Biochemist: The target is an HTH luxR-type domain-containing protein from Actinomycetes, possibly just one domain of it: MRNRLVRVHRELSGSEASELRILAPTLTVREAEVLELAAIGATNLVIAAELGIGSETVKSYLGSAMRKLDASNRTAAVSAARSYGLISNR

The starting antibody Fv, with each chain numbered sequentially, is: VH: EVQLLESGGGLEQPGGSLRLSCVVSGFTVSDESMNWVRQAPGKGLEWVAIIEGDEGLTYHADSVKGRFTISRDDSKNTLFLQMNNLRAEDTAVYYCTTKKSDDGSLLGSFWGQGTLVTVSS VL: DIVMTQSPLSLPVSPGEPASISCRSTQSLLDDDHNFLDWYLQKPGQSPQLLIYLASNRASGVPDRFSGSGSGTYFTLKISRVEAEDFGVYYCVQTLQEPYTFGQGTKLEIK

Backbone model:
């Protein structure tokens, strides 16, 4: 049992890219949409108007996305989402 | 632990002004959105205004737009409601409210005890 | 503005009986599989306390006899067995968009 766990640990090191894709956070459609608009510089007010919801509701979606991405600000969240392929790179 | 304490209520004449305060403890006033909600005697709840966390964007109910202003002073950890051109229908208990970051409610689970504003001749 | 309408406005009930309160909105509160509808209880002489958030989630410390359900424009709060501490006025509120708007309240009172 111990040798199997150690071997699995070393195999994960050799396939970190594949295992990291499996562990990528899951954003809802709305969370991804909010980040896409944030990525092109839209303010929460503009995002709210575009999506037909309140500004505080947009902020809630941004907060949820940042927590899922372990990001401390929206620039970091956008960067992380791009690197996971959860939003466009453009 | 989060505590919200309202003050500044009292008796005023129509056309007068009052400034309500909500002293915040247990977190920084700018970390989360803060609301004012009022309740006229024997009546239901009415949302009055919100100031968003961080940038401090504000919204006011149509019934108070142009007369009331929500604001905060981070150095005093205090939320305010400046109430101008008071009317009889502004008579109510005023509550401040907030959520914590992992609270699922946007209006929030933390409410002060309220402060009474009475507007009469 | 989104108008919230509660029914009934007064609900007499004996302790131990079930209770059911409904809330309707003039537009859907559903967004991204979340319904932006909360339930509050205001006991006599007290500030409102959160019971249910996002239509169906119990707030911390709320007994499991309280449950919320519904989606879109119609929502229900149920109490499986009313206790003495449950009497007061129940409010729904939508938080999908500003201005946040409350229902008129439902007074749960001793039959």
């Amino acid at each position: 049992m111990r040798n199997r766990l150690v071997r699995v640990h070393r195999e994960l090191s050799g396939s970190e890219a594949s295992e990291l894709r499996i562990l990528a956070p899951t954003l809802t459609v709305r969370e991804a949409e909010v980040l896409e608009l944030a990525a092109i510089g839209a303010t929460n007010l503009v995002i709210a108007a575009e999506l037909g919801i309140g500004s505080e509701t947009v902020k809630s979606y941004l907060g949820s996305a940042m927590r899922k991405l372990d990001a401390s600000n929206r620039t970091a969240a956008v960067s992380a989402a791009r690197s996971y392929g959860l939003i466009s790179n453009r | 632990e989060v505590q919200l304490l309202e003050s500044g209520g009292g008796l005023e004449q129509p056309g007068g002004s009052l400034r309500l305060s909500c002293v915040v403890s247990g977190f920084t006033v700018s970390d989360e959105s803060m609301n004012w909600v009022r309740q006229a005697p024997g009546k239901g709840l009415e949302w009055v205004a919100i100031i968003e966390g961080d940038e401090g964007l504000t919204y006011h109910a149509d019934s108070v737009k142009g007369r009331f202003t929500i604001s905060r002073d981070d150095s005093k950890n205090t939320l305010f409601l400046q109430m101008n051109n008071l009317r009889a229908e502004d008579t109510a208990v005023y509550y401040c409210t907030t959520k914590k970051s992992d609270d699922g409610s946007l209006l929030g689970s933390f409410w002060g005890q309220g402060t009474l504003v009475t507007v009469s001749s | 503005d989104i108008v919230m309408t509660q029914s009934p406005l007064s609900l007499p009930v004996s302790p131990g009986e079930p209770a059911s309160i409904s809330c309707r909105s003039t537009q859907s509160l559903l967004d991204d599989d979340h319904n932006f509808l909360d339930w509050y209880l205001q006991k006599p002489g007290q500030s409102p306390q959160l019971l249910i958030y996002l239509a169906s989630n119990r707030a911390s410390g709320v007994p499991d006899r309280f449950s919320g359900s519904g989606s879109g424009t119609y929502f229900t709060l149920k109490i499986s067995r009313v206790e003495a501490e449950d009497f007061g006025v129940y409010y729904c509120v939508q938080t999908l968009q500003e201005p946040y708007t409350f229902g008129q309240g439902t007074k749960l009172e001793i039959k």

Structural biologist: All the structures and binding changes here are a computational model's predictions, not observations.

Biochemist: What does heavy p.Gly53Ile do?

Structural biologist: It is expected to hurt, so the starting sequence remains the working design. In CDR-H2, the glycine's backbone hydrogen-bonds to target Lys59. With isoleucine, the antibody cannot be placed reliably. The loop may need glycine's flexibility or small size.

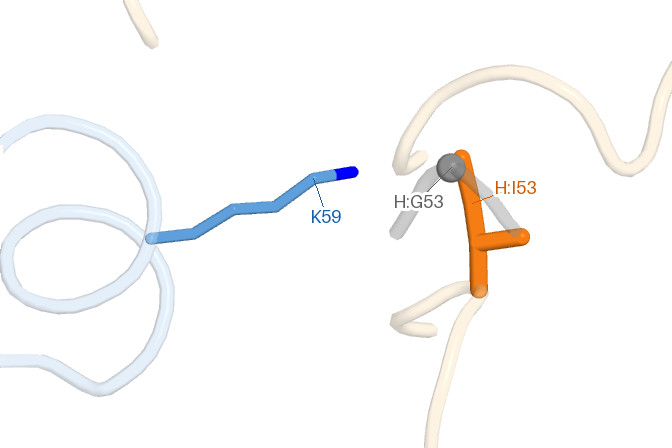
Heavy p.Gly53Ile beside target Lys59, with the old side chain gray, the new one orange and target residues blue. Throughout, dashed lines are the polar contacts of just the one model drawn; only those that persist from model to model count as bonds in the text.

Biochemist: And light p.Glu98Asn, in CDR-L3?

Structural biologist: That candidate is less likely to bind, by the model, and is dropped. The glutamate hydrogen-bonds to the backbone of target Ser55 and Glu56, at the start of a helix, where exposed amides generally welcome a negative charge. Asparagine is shorter and neutral, which may explain why no dependable complex emerges.

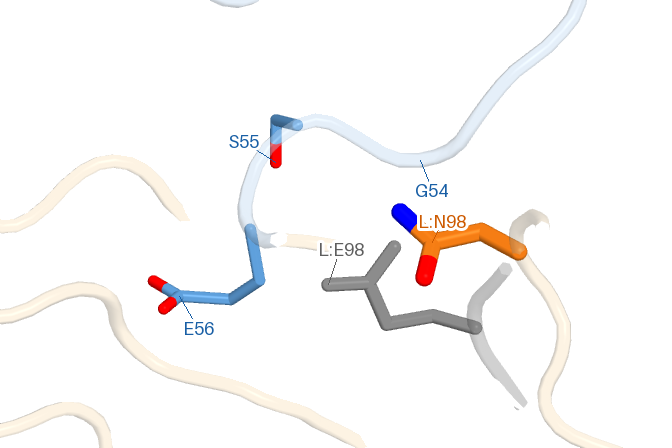
Light p.Glu98Asn with target Gly54, Ser55 and Glu56.

Biochemist: How does heavy p.Tyr59Phe fare?

Structural biologist: It is computed to be favorable and joins the working design. Both rings rest against target Leu45 and Ser55, so the contacts do not explain the gain. The hydroxyl shows no hydrogen bond to the target, and a plain hydrocarbon ring may suit the leucine better.

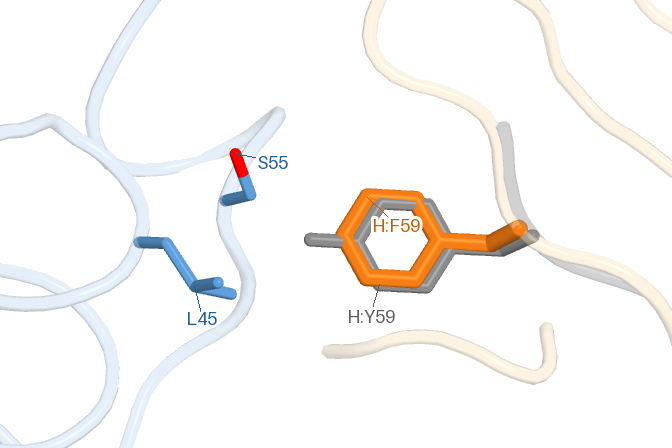
Heavy p.Tyr59Phe with target Leu45 and Ser55.

Biochemist: What about light p.Tyr100Ser?

Structural biologist: This mutation is expected to hurt, and the tyrosine stays. It only grazes target Glu56, while serine makes no lasting contact. Elsewhere, heavy Glu55 gains a salt bridge to target Arg74, and light Gln97 a hydrogen bond to the backbone of target Gly52. A loss despite those gains suggests that the ring supports the antibody's own loops.

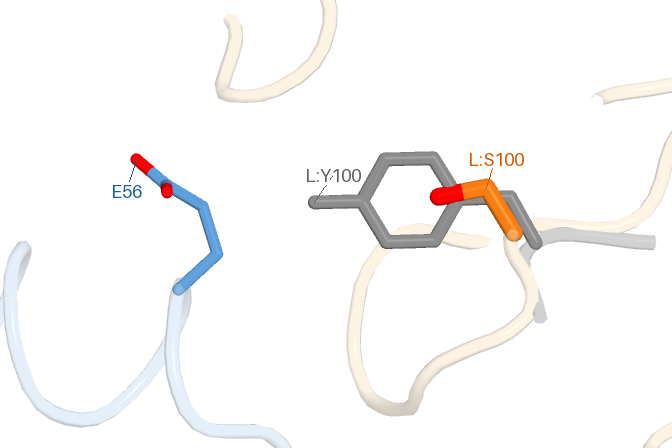
Light p.Tyr100Ser near target Glu56.

Biochemist: Suppose we take heavy p.Asp54Ser.

Structural biologist: By the model, that is less likely to bind, so we keep the aspartate. It forms a salt bridge from CDR-H2 to target Lys59, which the neutral serine hardly reaches. Losing the charge pair is the likely cost.

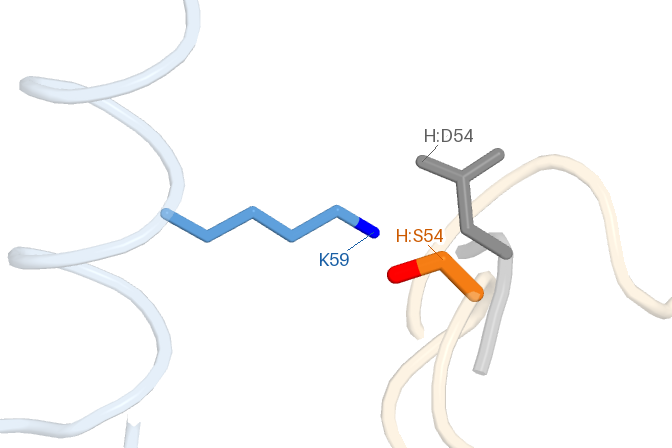
Heavy p.Asp54Ser with target Lys59.

Biochemist: What happens with light p.Phe36Glu?

Structural biologist: It is computed to be strongly unfavorable and is discarded. This CDR-L1 ring lies against Thr57 and Tyr61 on a target helix, and the glutamate version has no credible bound arrangement. Presumably it loses the flat packing surface and puts a charge where shedding water is costly.

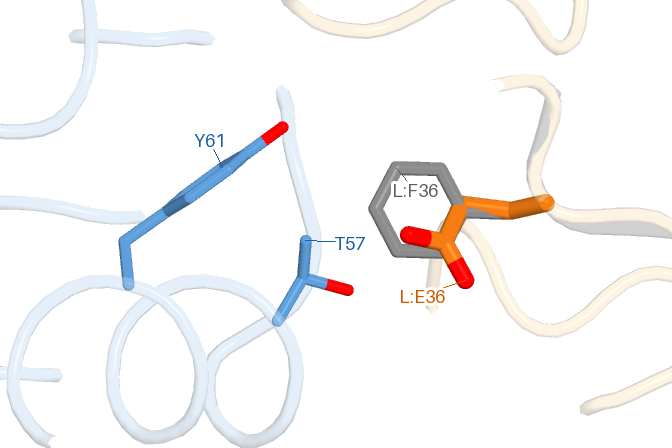
Light p.Phe36Glu, overlaid on the earlier design's pose, with target Thr57 and Tyr61.

Biochemist: And the pair heavy p.Asp54Gln/light p.Glu98Arg?

Structural biologist: Together they are expected to hurt badly, and neither is kept. The acids they replace engage target Lys59 and the backbone of target Ser55 and Glu56. One charge is now neutralized and the other reversed, and the prediction settles on no convincing complex. Either could contribute, but the blame cannot be divided.

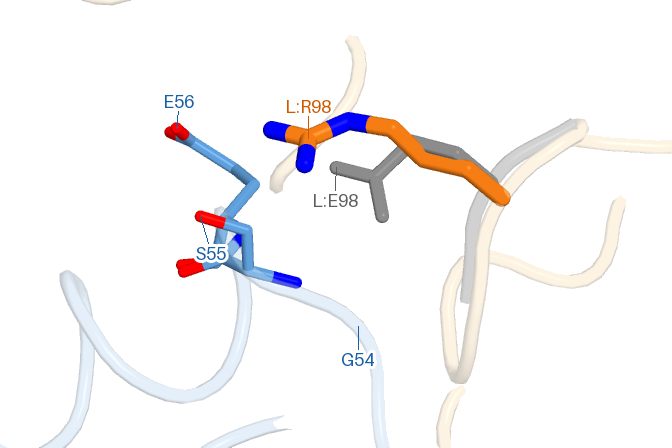
Light p.Glu98Arg, overlaid on the earlier design's pose, with target Gly54, Ser55 and Glu56.

Biochemist: Where does light p.Phe36Trp leave us?

Structural biologist: With a candidate more likely to bind, by the model, which becomes the working design. Tryptophan preserves the packing against target Thr57 and Tyr61 and adds a hydrogen bond to Tyr61. Its indole offers both a broad face and an NH donor, which plausibly accounts for the gain.

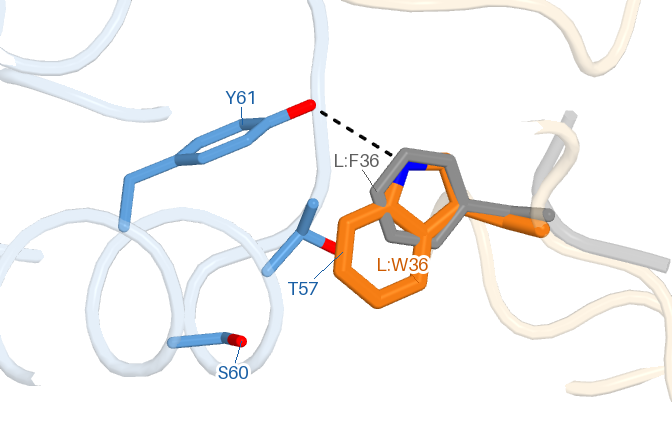
Light p.Phe36Trp with target Thr57, Ser60 and Tyr61.

Biochemist: What is the result for light p.Asp32Phe?

Structural biologist: It is computed to be very unfavorable, so the aspartate remains. From CDR-L1, it hydrogen-bonds to target Thr28 and the backbone of target Arg30, and nestles against both residues and target Tyr61. Phenylalanine only leans on target Val29 and Arg30. Its ring cannot replace those hydrogen bonds, so this spot seems to need a compact polar group.

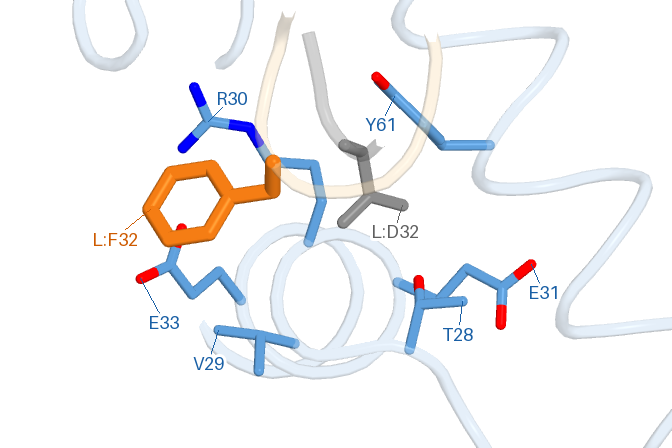
Light p.Asp32Phe with target Thr28, Val29, Arg30, Glu31, Glu33 and Tyr61.

Biochemist: How about heavy p.Leu106Gly, in CDR-H3?

Structural biologist: That is expected to hurt and is set aside. Leucine presses against target Glu56, whereas glycine holds no stable contact, and light Glu98 also stops packing against target Gly54. Heavy Lys99 gains a hydrogen bond to target Ser60, and light Trp36 now touches that serine, but these apparently cannot make up for the missing bulk.

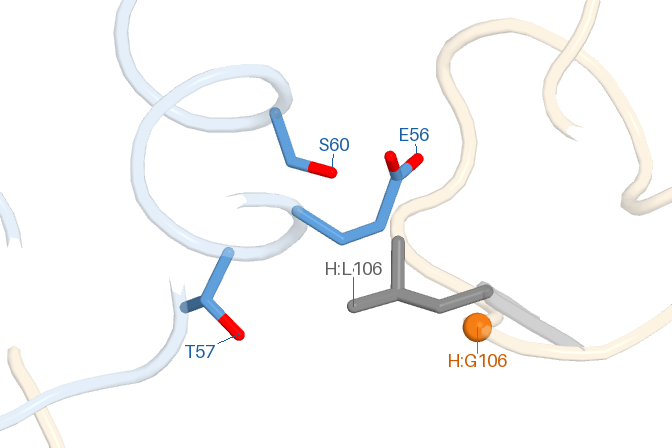
Heavy p.Leu106Gly with target Glu56, Thr57 and Ser60.

Biochemist: What does heavy p.Gly53Tyr give?

Structural biologist: A candidate less likely to bind, by the model, so glycine stays. In the working design it only brushes target Lys59, while tyrosine packs against the lysine and hydrogen-bonds to it through the backbone. However, the lysine's salt bridge shifts from heavy Asp54 to heavy Glu52. Taken with the isoleucine result, this suggests that bulk here disturbs the loop, even when it adds contact.

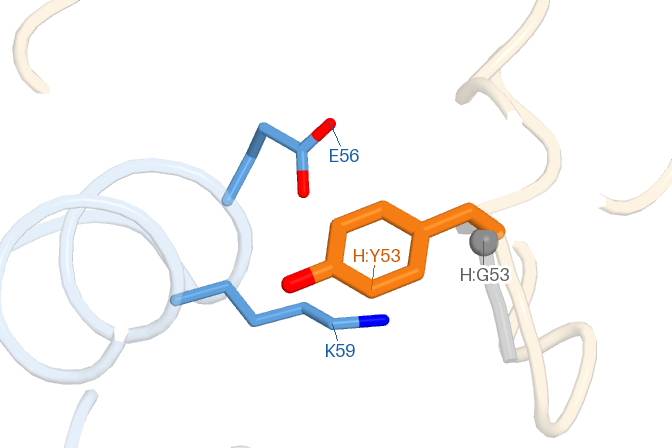
Heavy p.Gly53Tyr with target Glu56 and Lys59.

Biochemist: And heavy p.Leu106Val/light p.Trp36Asp?

Structural biologist: The combination is computed to be highly unfavorable and is not carried forward. The leucine covers target Glu56, and the tryptophan engages target Thr57 and Tyr61. With both replaced, the antibody's position is uncertain. The result fits the earlier losses from shrinking heavy 106 and putting an acid at light 36, though neither mutation is isolated.

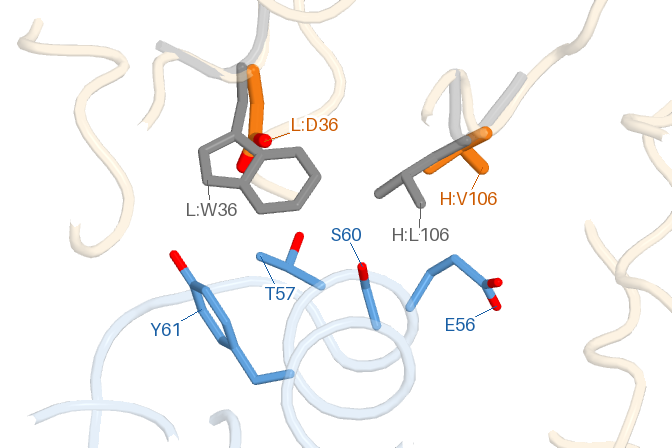
Heavy p.Leu106Val/light p.Trp36Asp, overlaid on the earlier design's pose, with target Glu56, Thr57, Ser60 and Tyr61.

Biochemist: What comes of heavy p.Glu52His?

Structural biologist: By the model, it is much less likely to bind, and we leave it out. This CDR-H2 glutamate packs against and hydrogen-bonds to target Ser55, and bonds to the backbone of target Glu56, despite lying near that residue's negative charge. Histidine merely touches Glu56. Neighboring contacts go too: heavy Ile50 with target Glu56, heavy Asp54 with target Lys59, and heavy Phe59 with target Leu45. The ring seems to unseat the loop.

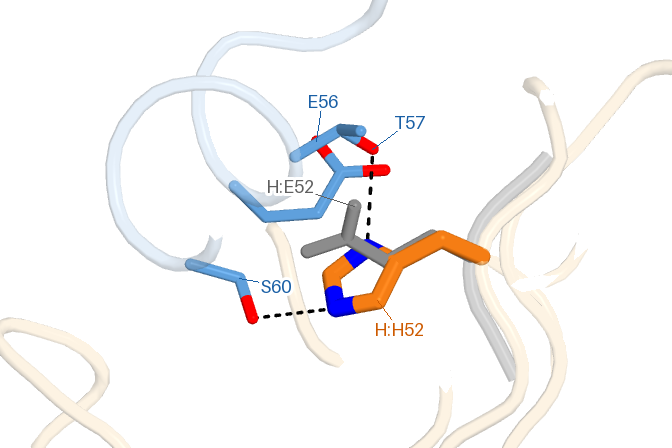
Heavy p.Glu52His, with the old binder overlaid on the new pose, beside target Glu56, Thr57 and Ser60.

Biochemist: And heavy p.Glu52Met?

Structural biologist: It is expected to hurt, leaving the working design unchanged. Methionine fits against target Ser55, Glu56 and Lys59 but makes none of the glutamate's hydrogen bonds. Removing the like charge near Glu56 apparently does not repay the loss of a carboxylate in these polar surroundings.

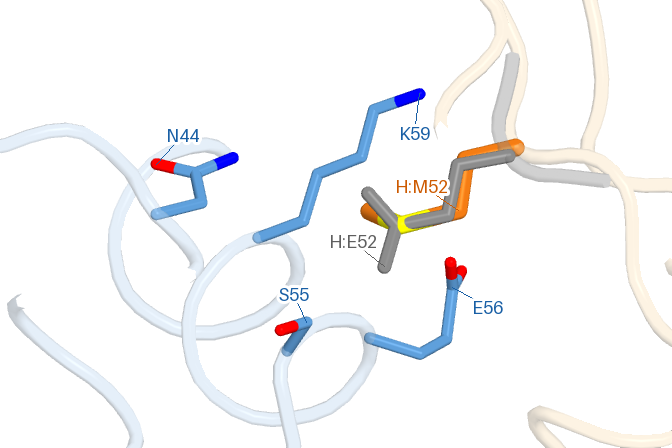
Heavy p.Glu52Met with target Asn44, Ser55, Glu56 and Lys59.

Biochemist: How does heavy p.Asp54Tyr/p.Phe59Val do?

Structural biologist: The pair is computed to be unfavorable, and both are dropped. The salt bridge to target Lys59 and the ring's packing on target Leu45 and Ser55 disappear, with neither new residue making a persistent contact. Heavy Glu52 also loses its hydrogen bond to the target Glu56 backbone. Either mutation could be responsible.

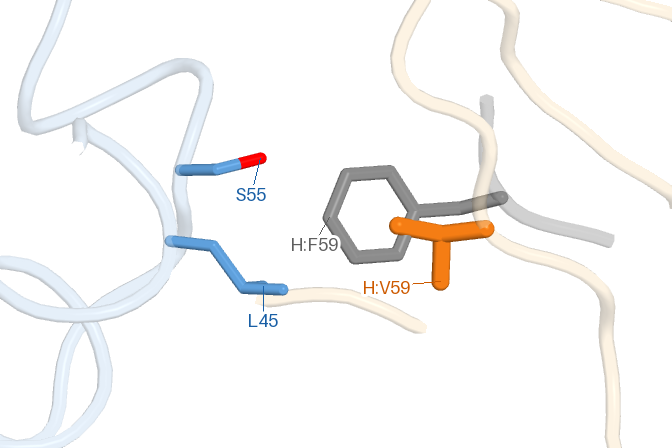
Heavy p.Phe59Val with target Leu45 and Ser55.

Biochemist: What about heavy p.Glu52Asp/p.Ser101Asp?

Structural biologist: This candidate is more likely to bind, by the model, and both mutations enter the working design. Heavy Asp52 gives up the glutamate's hydrogen bonds and packing but forms a salt bridge with target Lys59. It remains near the like-charged target Glu56, as light Glu98 now is too. Heavy 101, in CDR-H3, has no regular target contact before or after. The salt bridge is a tempting explanation, but neither mutation appears alone, so the credit stays with the pair.

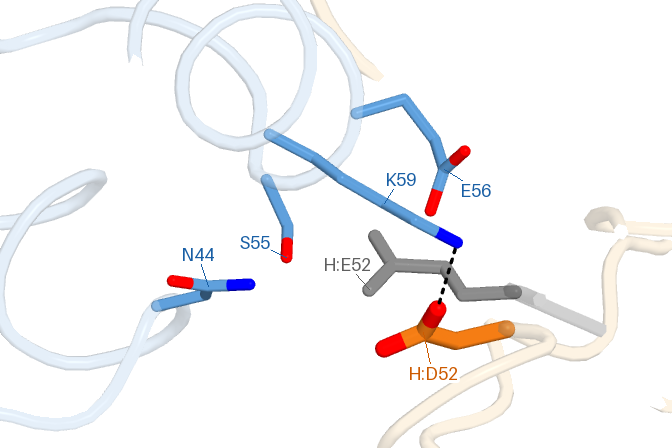
Heavy p.Glu52Asp with target Asn44, Ser55, Glu56 and Lys59.

Biochemist: And heavy p.Ile50Leu?

Structural biologist: It is expected to help and is kept. Both isomers pack against target Glu56 from CDR-H2, so the contacts leave the gain unexplained. Moving the branch farther from the backbone may give an easier fit.

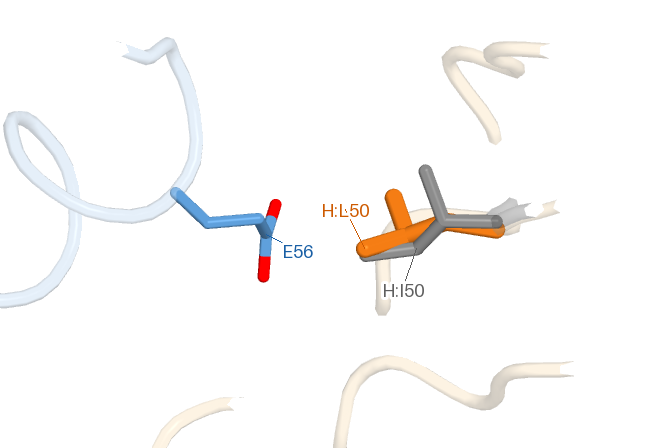
Heavy p.Ile50Leu with target Glu56.

Biochemist: Which design comes out best overall?

Structural biologist: The one carrying heavy p.Ile50Leu/p.Glu52Asp/p.Tyr59Phe/p.Ser101Asp and light p.Phe36Trp. By the model, it is far more likely to bind than the start, and its interface is predicted with confidence. Its sequence is: VH: EVQLLESGGGLEQPGGSLRLSCVVSGFTVSDESMNWVRQAPGKGLEWVALIDGDEGLTFHADSVKGRFTISRDDSKNTLFLQMNNLRAEDTAVYYCTTKKDDDGSLLGSFWGQGTLVTVSS VL: DIVMTQSPLSLPVSPGEPASISCRSTQSLLDDDHNWLDWYLQKPGQSPQLLIYLASNRASGVPDRFSGSGSGTYFTLKISRVEAEDFGVYYCVQTLQEPYTFGQGTKLEIK

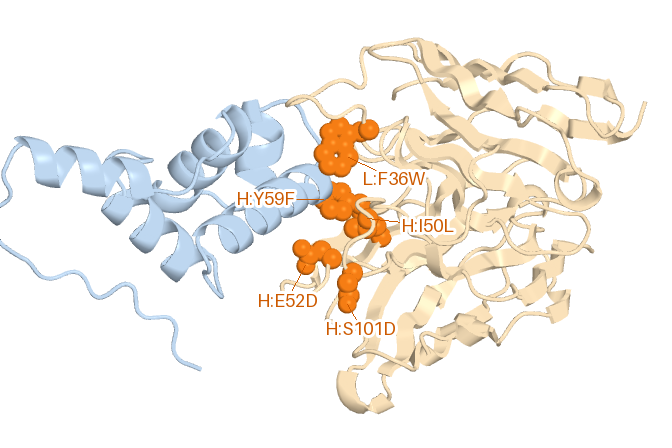
The whole final complex, with the target pale blue, the binder pale orange and side chains that differ from the start as orange spheres.

Biochemist: So what does this target want from a binder?

Structural biologist: The predictions favor a close fit along the target helix from Ser55 to Tyr61, combining nonpolar packing with well-placed acids.

On the light chain, they favor an aromatic at 36, with tryptophan the best of those tried, against target Thr57, Ser60 and Tyr61. Asp32 supplies hydrogen bonds at target Thr28 and Arg30, and Glu98 meets the backbone at the helix's start. Light Asp31 pairs with target Arg30, and the backbones of light Thr95 and Leu96 bond to target Thr57, though these positions are never varied.

On the heavy chain, they favor leucines at 50 and 106 against target Glu56, phenylalanine at 59 against target Leu45, and an acid facing target Lys59. Heavy Asp54 is that acid earlier on, and Asp52 takes the role in the final complex. Heavy Ser33 also hydrogen-bonds to target Glu56 and Lys59, heavy Glu55 pairs with target Arg74, and heavy Leu57 touches target Leu45, all without being tested by mutation.

The predictions argue against an acid at light 36, bulk at heavy 53, and stripping down heavy Leu106 or light Tyr100. They also disfavor trading the carboxylates at heavy 52 and 54 or light 32 and 98 for neutral side chains, even ones that pack against the target. The mutations that are computed to help mostly keep a position's chemistry and refine its shape.